Client: The surface our nanobody covers is mostly the edges and faces of β-strands, with neighbouring loops and a little helix. It mixes greasy patches with polar and charged groups. It belongs to a DUF4352 domain-containing protein from Microbacterium. Here are the two chains we begin with.
Target: MLVCAWFVSGATPDGERRLEDPFIVPAAVSTSVEGRNLGIEVTSLVLADRVSTGGWWAEGTFLVVELDAWAVRTESPAALSVANLVIGDDTYSASERPGDYDDDASLAGRGLFLEHPLAGAIVFELPADVATAHGTLRLALSGEVADSVIVVPVDFAGLEHRAEQALPDVAWANP
Starting nanobody: QVQLQESGGGLVQPGGSLRLSCAASGTIFSYLTLGWYRQAPGKERELVASILPTGSTYYAESVEGRFTISRDNVKNTLYLQMNSLKPEDTAMYYCRDDVFLSWGQGTQVTVSS

Consultant: I number each chain sequentially, so the nanobody numbers may differ from antibody schemes. The structures and the effects of every mutation are computed from modelled interfaces, not measured by experiment. In the starting model, the first binding loop reaches the target's Pro26 and Thr136. The second lies over Thr132 to His134 and Pro153 to Asp155, and the third meets Ile24, Val86, Gly88 and Val151. This is our first working design.

Client: The first step changes four binder residues at once: Tyr31Leu in the first loop, Ser56Asn and Tyr58Lys in the second, and Phe100Tyr in the third. What happens?

Consultant: The quadruple mutant is expected to be a much weaker binder, so the working design stays as it is. Oddly, most contacts survive. Leu31 still touches the target's Pro26, Asn56 keeps the hydrogen bond to Asp155, and Tyr100 adds Pro22 to Ile24. Where Tyr58 lies against the target's Thr132, Ala133 and His134, Lys58 hydrogen-bonds to Thr132 but loses Ala133. Swapping an aromatic ring for a charged chain may hurt there, but the contacts don't explain so large a drop, and four mutations together can't be separated.

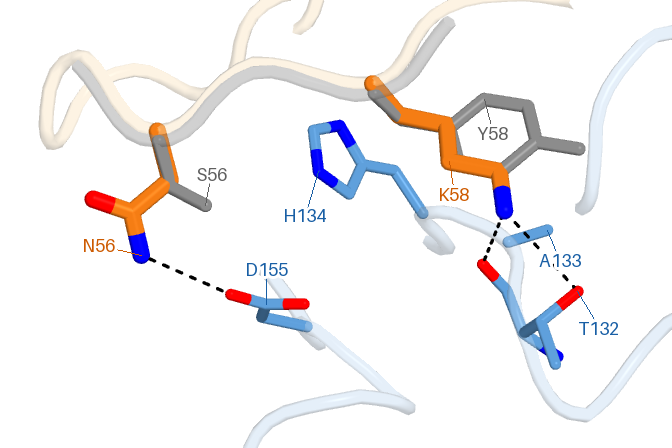
Close-up of Tyr58Lys and Ser56Asn, with the old side chains in gray, the new ones in orange and the target's Thr132, Ala133, His134 and Asp155 in blue. Throughout, dashed lines are the polar contacts of just the one model drawn; some don't hold up in repeat predictions, and the text doesn't count them.

Client: Next is a single mutation at the base of the binder's third loop, Arg96Asn.

Consultant: It is predicted to bind more weakly, and it is not carried forward. The side chain of Arg96 hydrogen-bonds to the backbone of the target's Gly88, while Asn96 makes no lasting contact. Two binder neighbours partly fill in: Tyr37 hydrogen-bonds to the backbones of Gly88 and Asp89, and Arg45 forms a salt bridge with Asp89. The likely reason for the loss is that asparagine is shorter and uncharged, and the replacement contacts don't seem to make up for it.

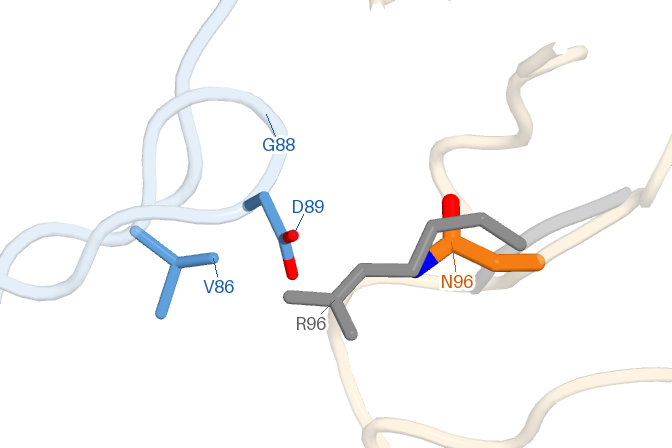
Close-up of Arg96Asn beside the target's Val86, Gly88 and Asp89.

Client: What about Val99Asp, near the tip of the third loop?

Consultant: A much weaker binder is expected, and the working design is unchanged. Val99 sits against the target's Ile24 and Val151, both greasy. With Asp99 the model finds no placement it can trust, so there are no new contacts to read. Putting a negative charge against two hydrophobic residues is probably the trouble.

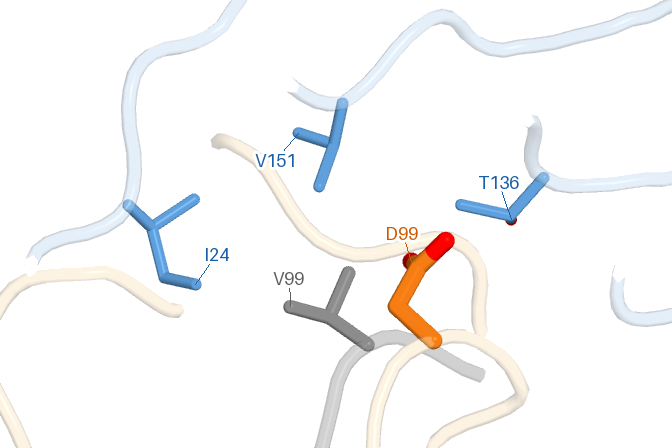
Close-up of Val99Asp, laid onto the earlier design's pose, with the target's Ile24, Thr136 and Val151.

Client: The following step combines Pro53Val and Tyr58Leu in the second loop with Asp98Ser and Val99Asn in the third.

Consultant: Together they are expected to give a much weaker binder, and none is kept. Before the change, Pro53 touches the target's Pro153, Tyr58 covers Thr132, Ala133 and His134, Asp98 lies on Val86, and Val99 meets Ile24 and Val151. Afterwards the complex has no dependable predicted pose. Polar Asn99 facing a greasy patch could contribute, but no single mutation can be blamed.

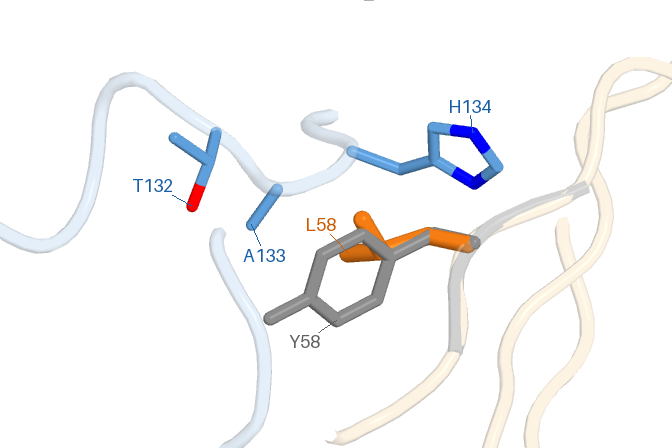
Close-up of Tyr58Leu, laid onto the earlier design's pose, with the target's Thr132, Ala133 and His134.

Client: Back to position 99 alone, this time with an aromatic residue: Val99Tyr.

Consultant: This one is predicted to be a weaker binder, though the drop is smaller than with aspartate, and valine stays. Tyr99 keeps the target's Ile24 and Val151 and adds Thr136, and its backbone hydrogen-bonds to Arg138. Meanwhile the binder's Thr33 loses its hydrogen bond to Thr136. That loss may be part of the cost, but the contacts don't settle the matter.

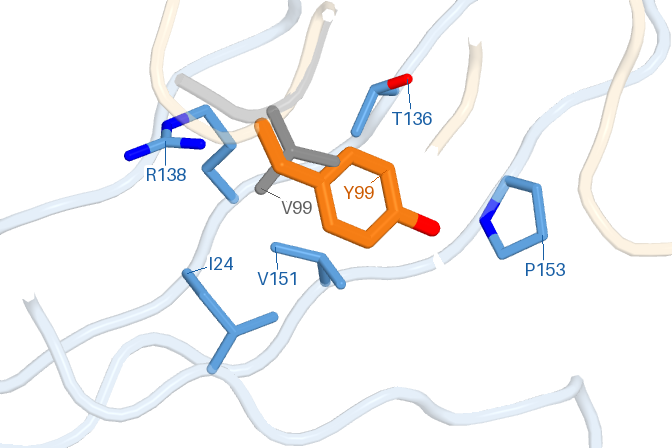
Close-up of Val99Tyr with the target's Ile24, Thr136, Arg138, Val151 and Pro153.

Client: Leu101Ala trims a side chain at the far end of the same loop. How does it fare?

Consultant: It is expected to be a weaker binder, and Leu101 remains. Leucine rests against the target's Val86, whereas alanine reaches nothing steadily. The backbone of Val99 gains a hydrogen bond to the target's Arg138, apparently without compensating. The simplest inference is that alanine is too small to cover Val86.

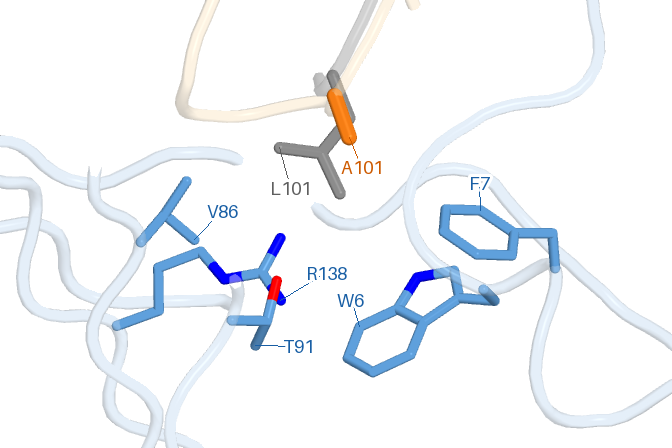
Close-up of Leu101Ala near the target's Trp6, Phe7, Val86, Thr91 and Arg138.

Client: Now another group of four: Ser50Ala and Leu52Phe in the second loop, Arg96His and Asp98Glu in the third.

Consultant: The prediction is a much weaker binder, so all four are dropped. In the working design, Ser50 hydrogen-bonds to the target's His134, Leu52 lies over His134, Pro153 and Asp155, Arg96 bonds to the backbone of Gly88, and Asp98 touches Val86. The mutant yields no reliable pose. Alanine can't replace serine's side-chain hydrogen bond, which may matter, but the four effects are tangled together.

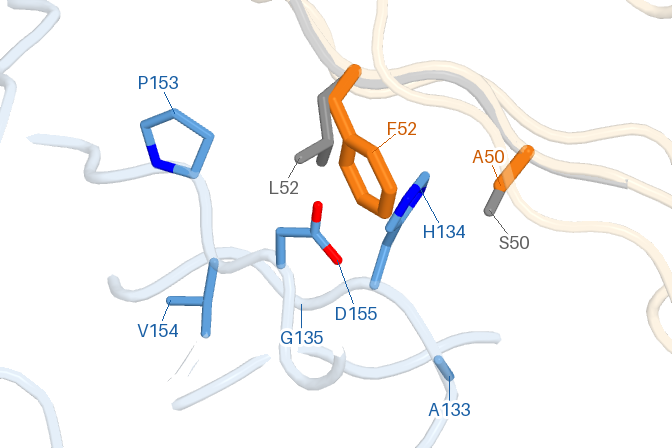
Close-up of Leu52Phe and Ser50Ala, laid onto the earlier design's pose, with the target's Ala133, His134, Gly135, Pro153, Val154 and Asp155.

Client: Thr57Ile is a single mutation in the second loop. Does it change anything?

Consultant: It is expected to bind about as well as before, and the working design keeps threonine. Both Thr57 and Ile57 only graze the target's His134. With so little contact at stake, swapping a polar side chain for a greasy one probably has little to act on.

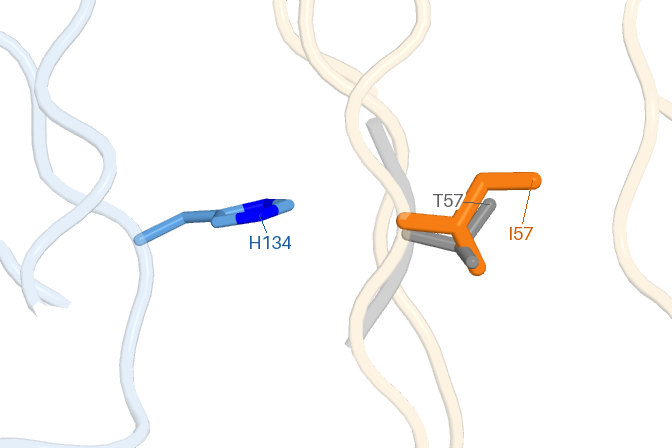
Close-up of Thr57Ile beside the target's His134.

Client: Position 58, just after the second loop's tip, returns on its own as Tyr58Trp.

Consultant: Here a stronger binder is expected, and Tyr58Trp becomes part of the working design. Trp58 still covers the target's Thr132, Ala133 and His134, and its side chain adds a hydrogen bond to the backbone of Thr132. Elsewhere, the binder's Arg96 gains a salt bridge with Asp89. Tryptophan is a larger aromatic that can still hydrogen-bond, which plausibly suits this mixed surface.

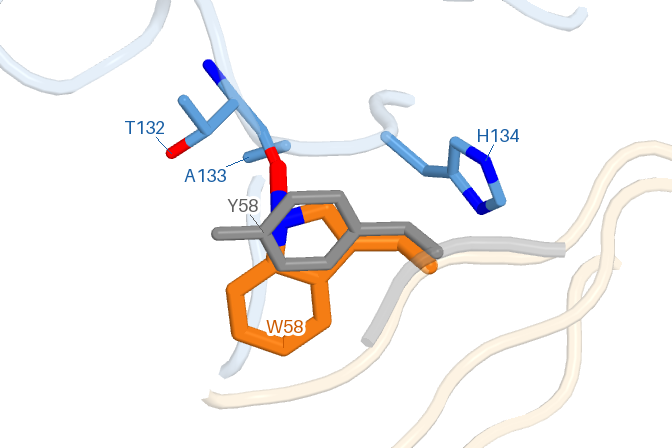
Close-up of Tyr58Trp with the target's Thr132, Ala133 and His134.

Client: With Trp58 in place, the next mutation is Asp98Phe in the third loop.

Consultant: It is predicted to be a stronger binder again, so Phe98 joins Trp58 in the working design. Asp98 touches only the target's Val86, while Phe98 covers Val86 and Gly88. The surroundings rearrange too. The binder's Tyr31 now reaches Ile24, and Tyr37 packs against and hydrogen-bonds to Asp89, while Arg96 gives up its contacts with Gly88 and Asp89. A plausible reason for the gain is that a greasy ring suits Val86 better than a charged side chain.

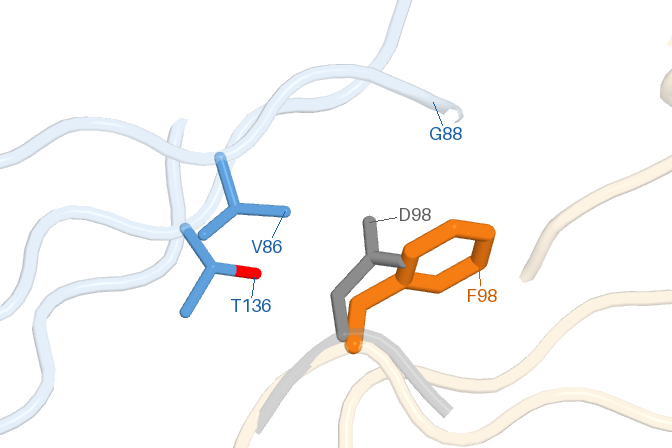
Close-up of Asp98Phe with the target's Val86, Gly88 and Thr136.

Client: Leu52His now goes into that design, in the second loop.

Consultant: A much weaker binder is expected, and leucine stays. The contacts alone wouldn't suggest it. His52 keeps the target's His134, Pro153 and Asp155, adds Val154, and its side chain hydrogen-bonds to the backbone of Pro153. The binder's Tyr31 loses Ile24, and Tyr37 loses its hydrogen bonds to Asp89. Those losses may count, but the contacts don't clearly explain the size of the drop.

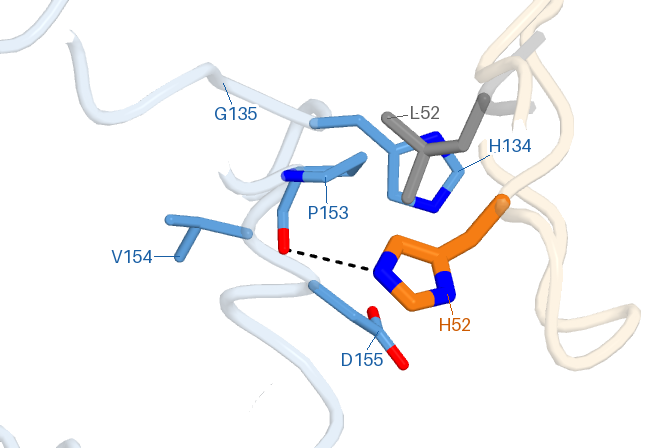
Close-up of Leu52His with the target's His134, Gly135, Pro153, Val154 and Asp155.

Client: What does Tyr31Lys do, by itself, in the first loop?

Consultant: The mutant is expected to be a much weaker binder and isn't carried forward. Tyr31 lies against the target's Ile24 and Pro26, but Lys31 keeps only Pro26. The whole binder also shifts in the model, costing Tyr37 contacts with Asp89 and Leu52 its contact with Pro153. A charged, non-aromatic chain is probably a poor match for Ile24 and Pro26.

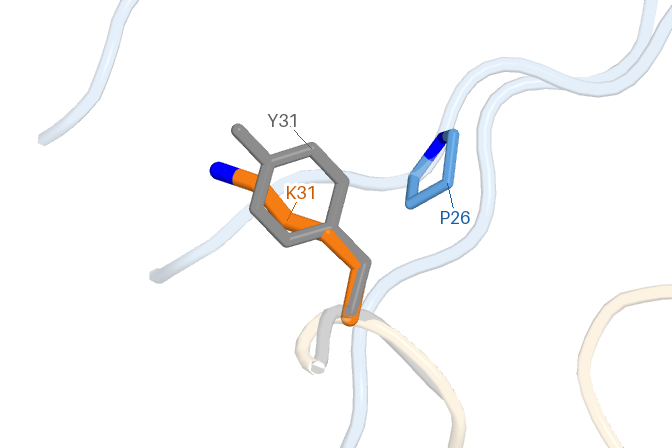
Close-up of Tyr31Lys beside the target's Pro26, with the old binder laid onto the new pose.

Client: And Phe98Pro, at the position now held by phenylalanine?

Consultant: Predicted binding falls a long way, so Phe98 stays. The ring covers the target's Val86 and Gly88, and with proline the model no longer offers a trustworthy pose. Proline is smaller and has no aromatic ring, so it probably can't supply the same cover.

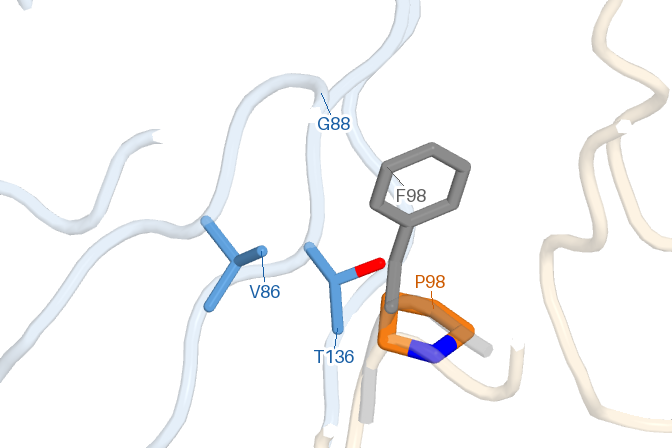
Close-up of Phe98Pro with the target's Val86, Gly88 and Thr136.

Client: Leu101Gly revisits the end of the third loop. What is predicted in the current design?

Consultant: Much weaker binding is expected, and the working design keeps leucine. Gly101 loses the target's Val86. The binder's Tyr31 also loses Ile24, Leu52 loses Pro153, and the backbone of Val99 loses its hydrogen bond to Arg138. There are gains, as Ile28 touches Ile24 and Arg96 regains Gly88 and Asp89, but they seem not to be enough. Glycine has no side chain with which to cover Val86, the likeliest root of the problem.

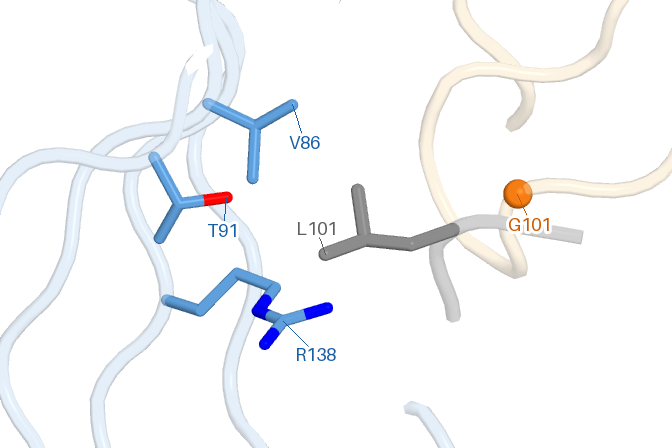
Close-up of Leu101Gly near the target's Val86, Thr91 and Arg138.

Client: The next step joins Tyr31Lys in the first loop, Ile51Leu and Ser56Phe in the second, and Phe100Ile in the third.

Consultant: This combination is expected to be a much weaker binder, and it is set aside. In the working design, Tyr31 covers the target's Ile24 and Pro26, Ser56 hydrogen-bonds to His134 and Asp155, Phe100 lies on Pro22 and Ile24, and Ile51 hardly meets His134. The mutant has no dependable pose. Tyr31Lys is already predicted to be harmful alone, so it may contribute here, but the shares of the other three are unknown.

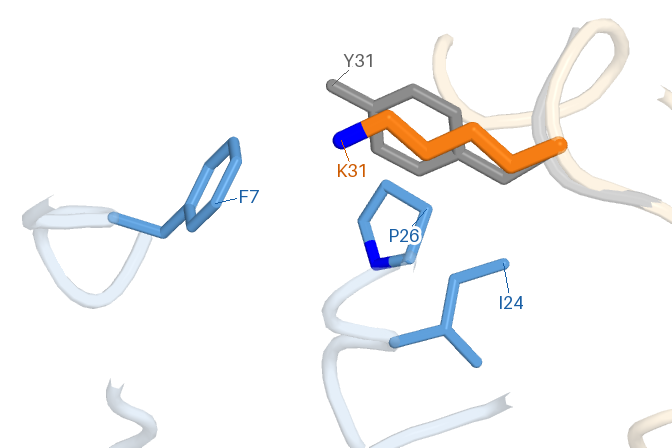
Close-up of Tyr31Lys, laid onto the earlier design's pose, with the target's Phe7, Ile24 and Pro26.

Client: Another four-part step: Thr33Leu in the first loop, Leu52His in the second, and Val99Met with Phe100Tyr in the third.

Consultant: Together they are expected to make a stronger binder, and all four enter the working design. The binder settles into a shifted pose. Leu33 covers the target's His134 and Gly135, where Thr33 has only glancing contact with Thr136 and Pro153. His52 makes the same contacts as it does alone, including the bond to the backbone of Pro153. Met99 trades Ile24 for Pro26 and Pro153 while keeping Val151, and Tyr100 trades Pro22 for Pro26. Tyr31 loses Ile24 and Tyr37 loses some of its hold on Asp89. Larger greasy side chains at 33 and 99 may help, but the step doesn't show which mutation matters most. It does suggest that His52 depends on its company.

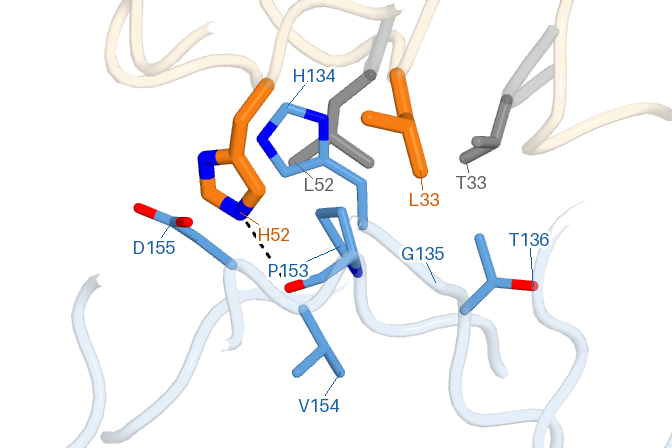
Close-up of Leu52His and Thr33Leu with the target's His134, Gly135, Thr136, Pro153, Val154 and Asp155.

Client: So where does that leave us?

Consultant: This last working design is the best overall, and it is predicted to bind much more strongly than the starting nanobody. It carries Thr33Leu, Leu52His, Tyr58Trp, Asp98Phe, Val99Met and Phe100Tyr.
Final nanobody: QVQLQESGGGLVQPGGSLRLSCAASGTIFSYLLLGWYRQAPGKERELVASIHPTGSTWYAESVEGRFTISRDNVKNTLYLQMNSLKPEDTAMYYCRDFMYLSWGQGTQVTVSS

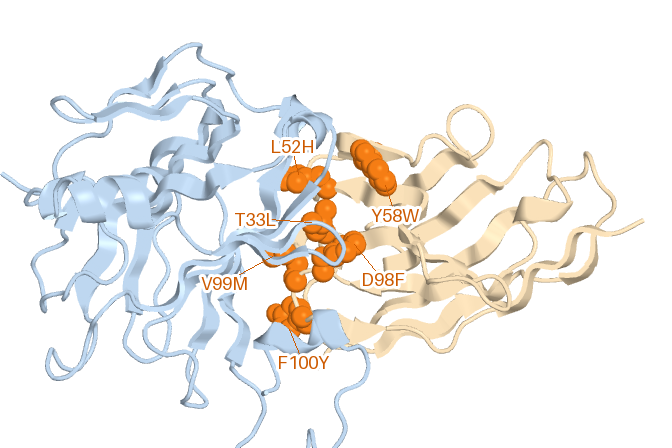
The whole final complex, with the target in pale blue, the binder in pale orange and the side chains that differ from the start as orange spheres.

Client: What does this target want from a binder, then?

Consultant: The predictions favor a large aromatic at binder position 58, with tryptophan ahead of tyrosine over the target's Thr132 and Ala133. They favor phenylalanine at 98 over aspartate or proline. Position 99 wants an uncharged, greasy side chain: valine serves well, methionine works in the final combination, tyrosine is weaker and aspartate much weaker. At 101, keep leucine's bulk, since alanine and glycine both lose out. At 31, keep tyrosine and avoid lysine.

Other positions call for more caution. Leucine at 33 and tyrosine at 100 are favored only as part of the final group, and histidine at 52 looks harmful without those partners. Arg96 helps in the starting design, but its contacts with Gly88 and Asp89 disappear when Phe98 arrives, so its later value is unclear. Ser50 and Ser56 keep polar contacts with the target's His134 and Asp155, so small hydrogen-bonding side chains are a sensible default there, though neither is tested alone. Position 57 seems to matter little. Above all, avoid placing charge against the greasy patch around the target's Ile24, Pro26 and Val151, and avoid shrinking the side chains that cover it or Val86.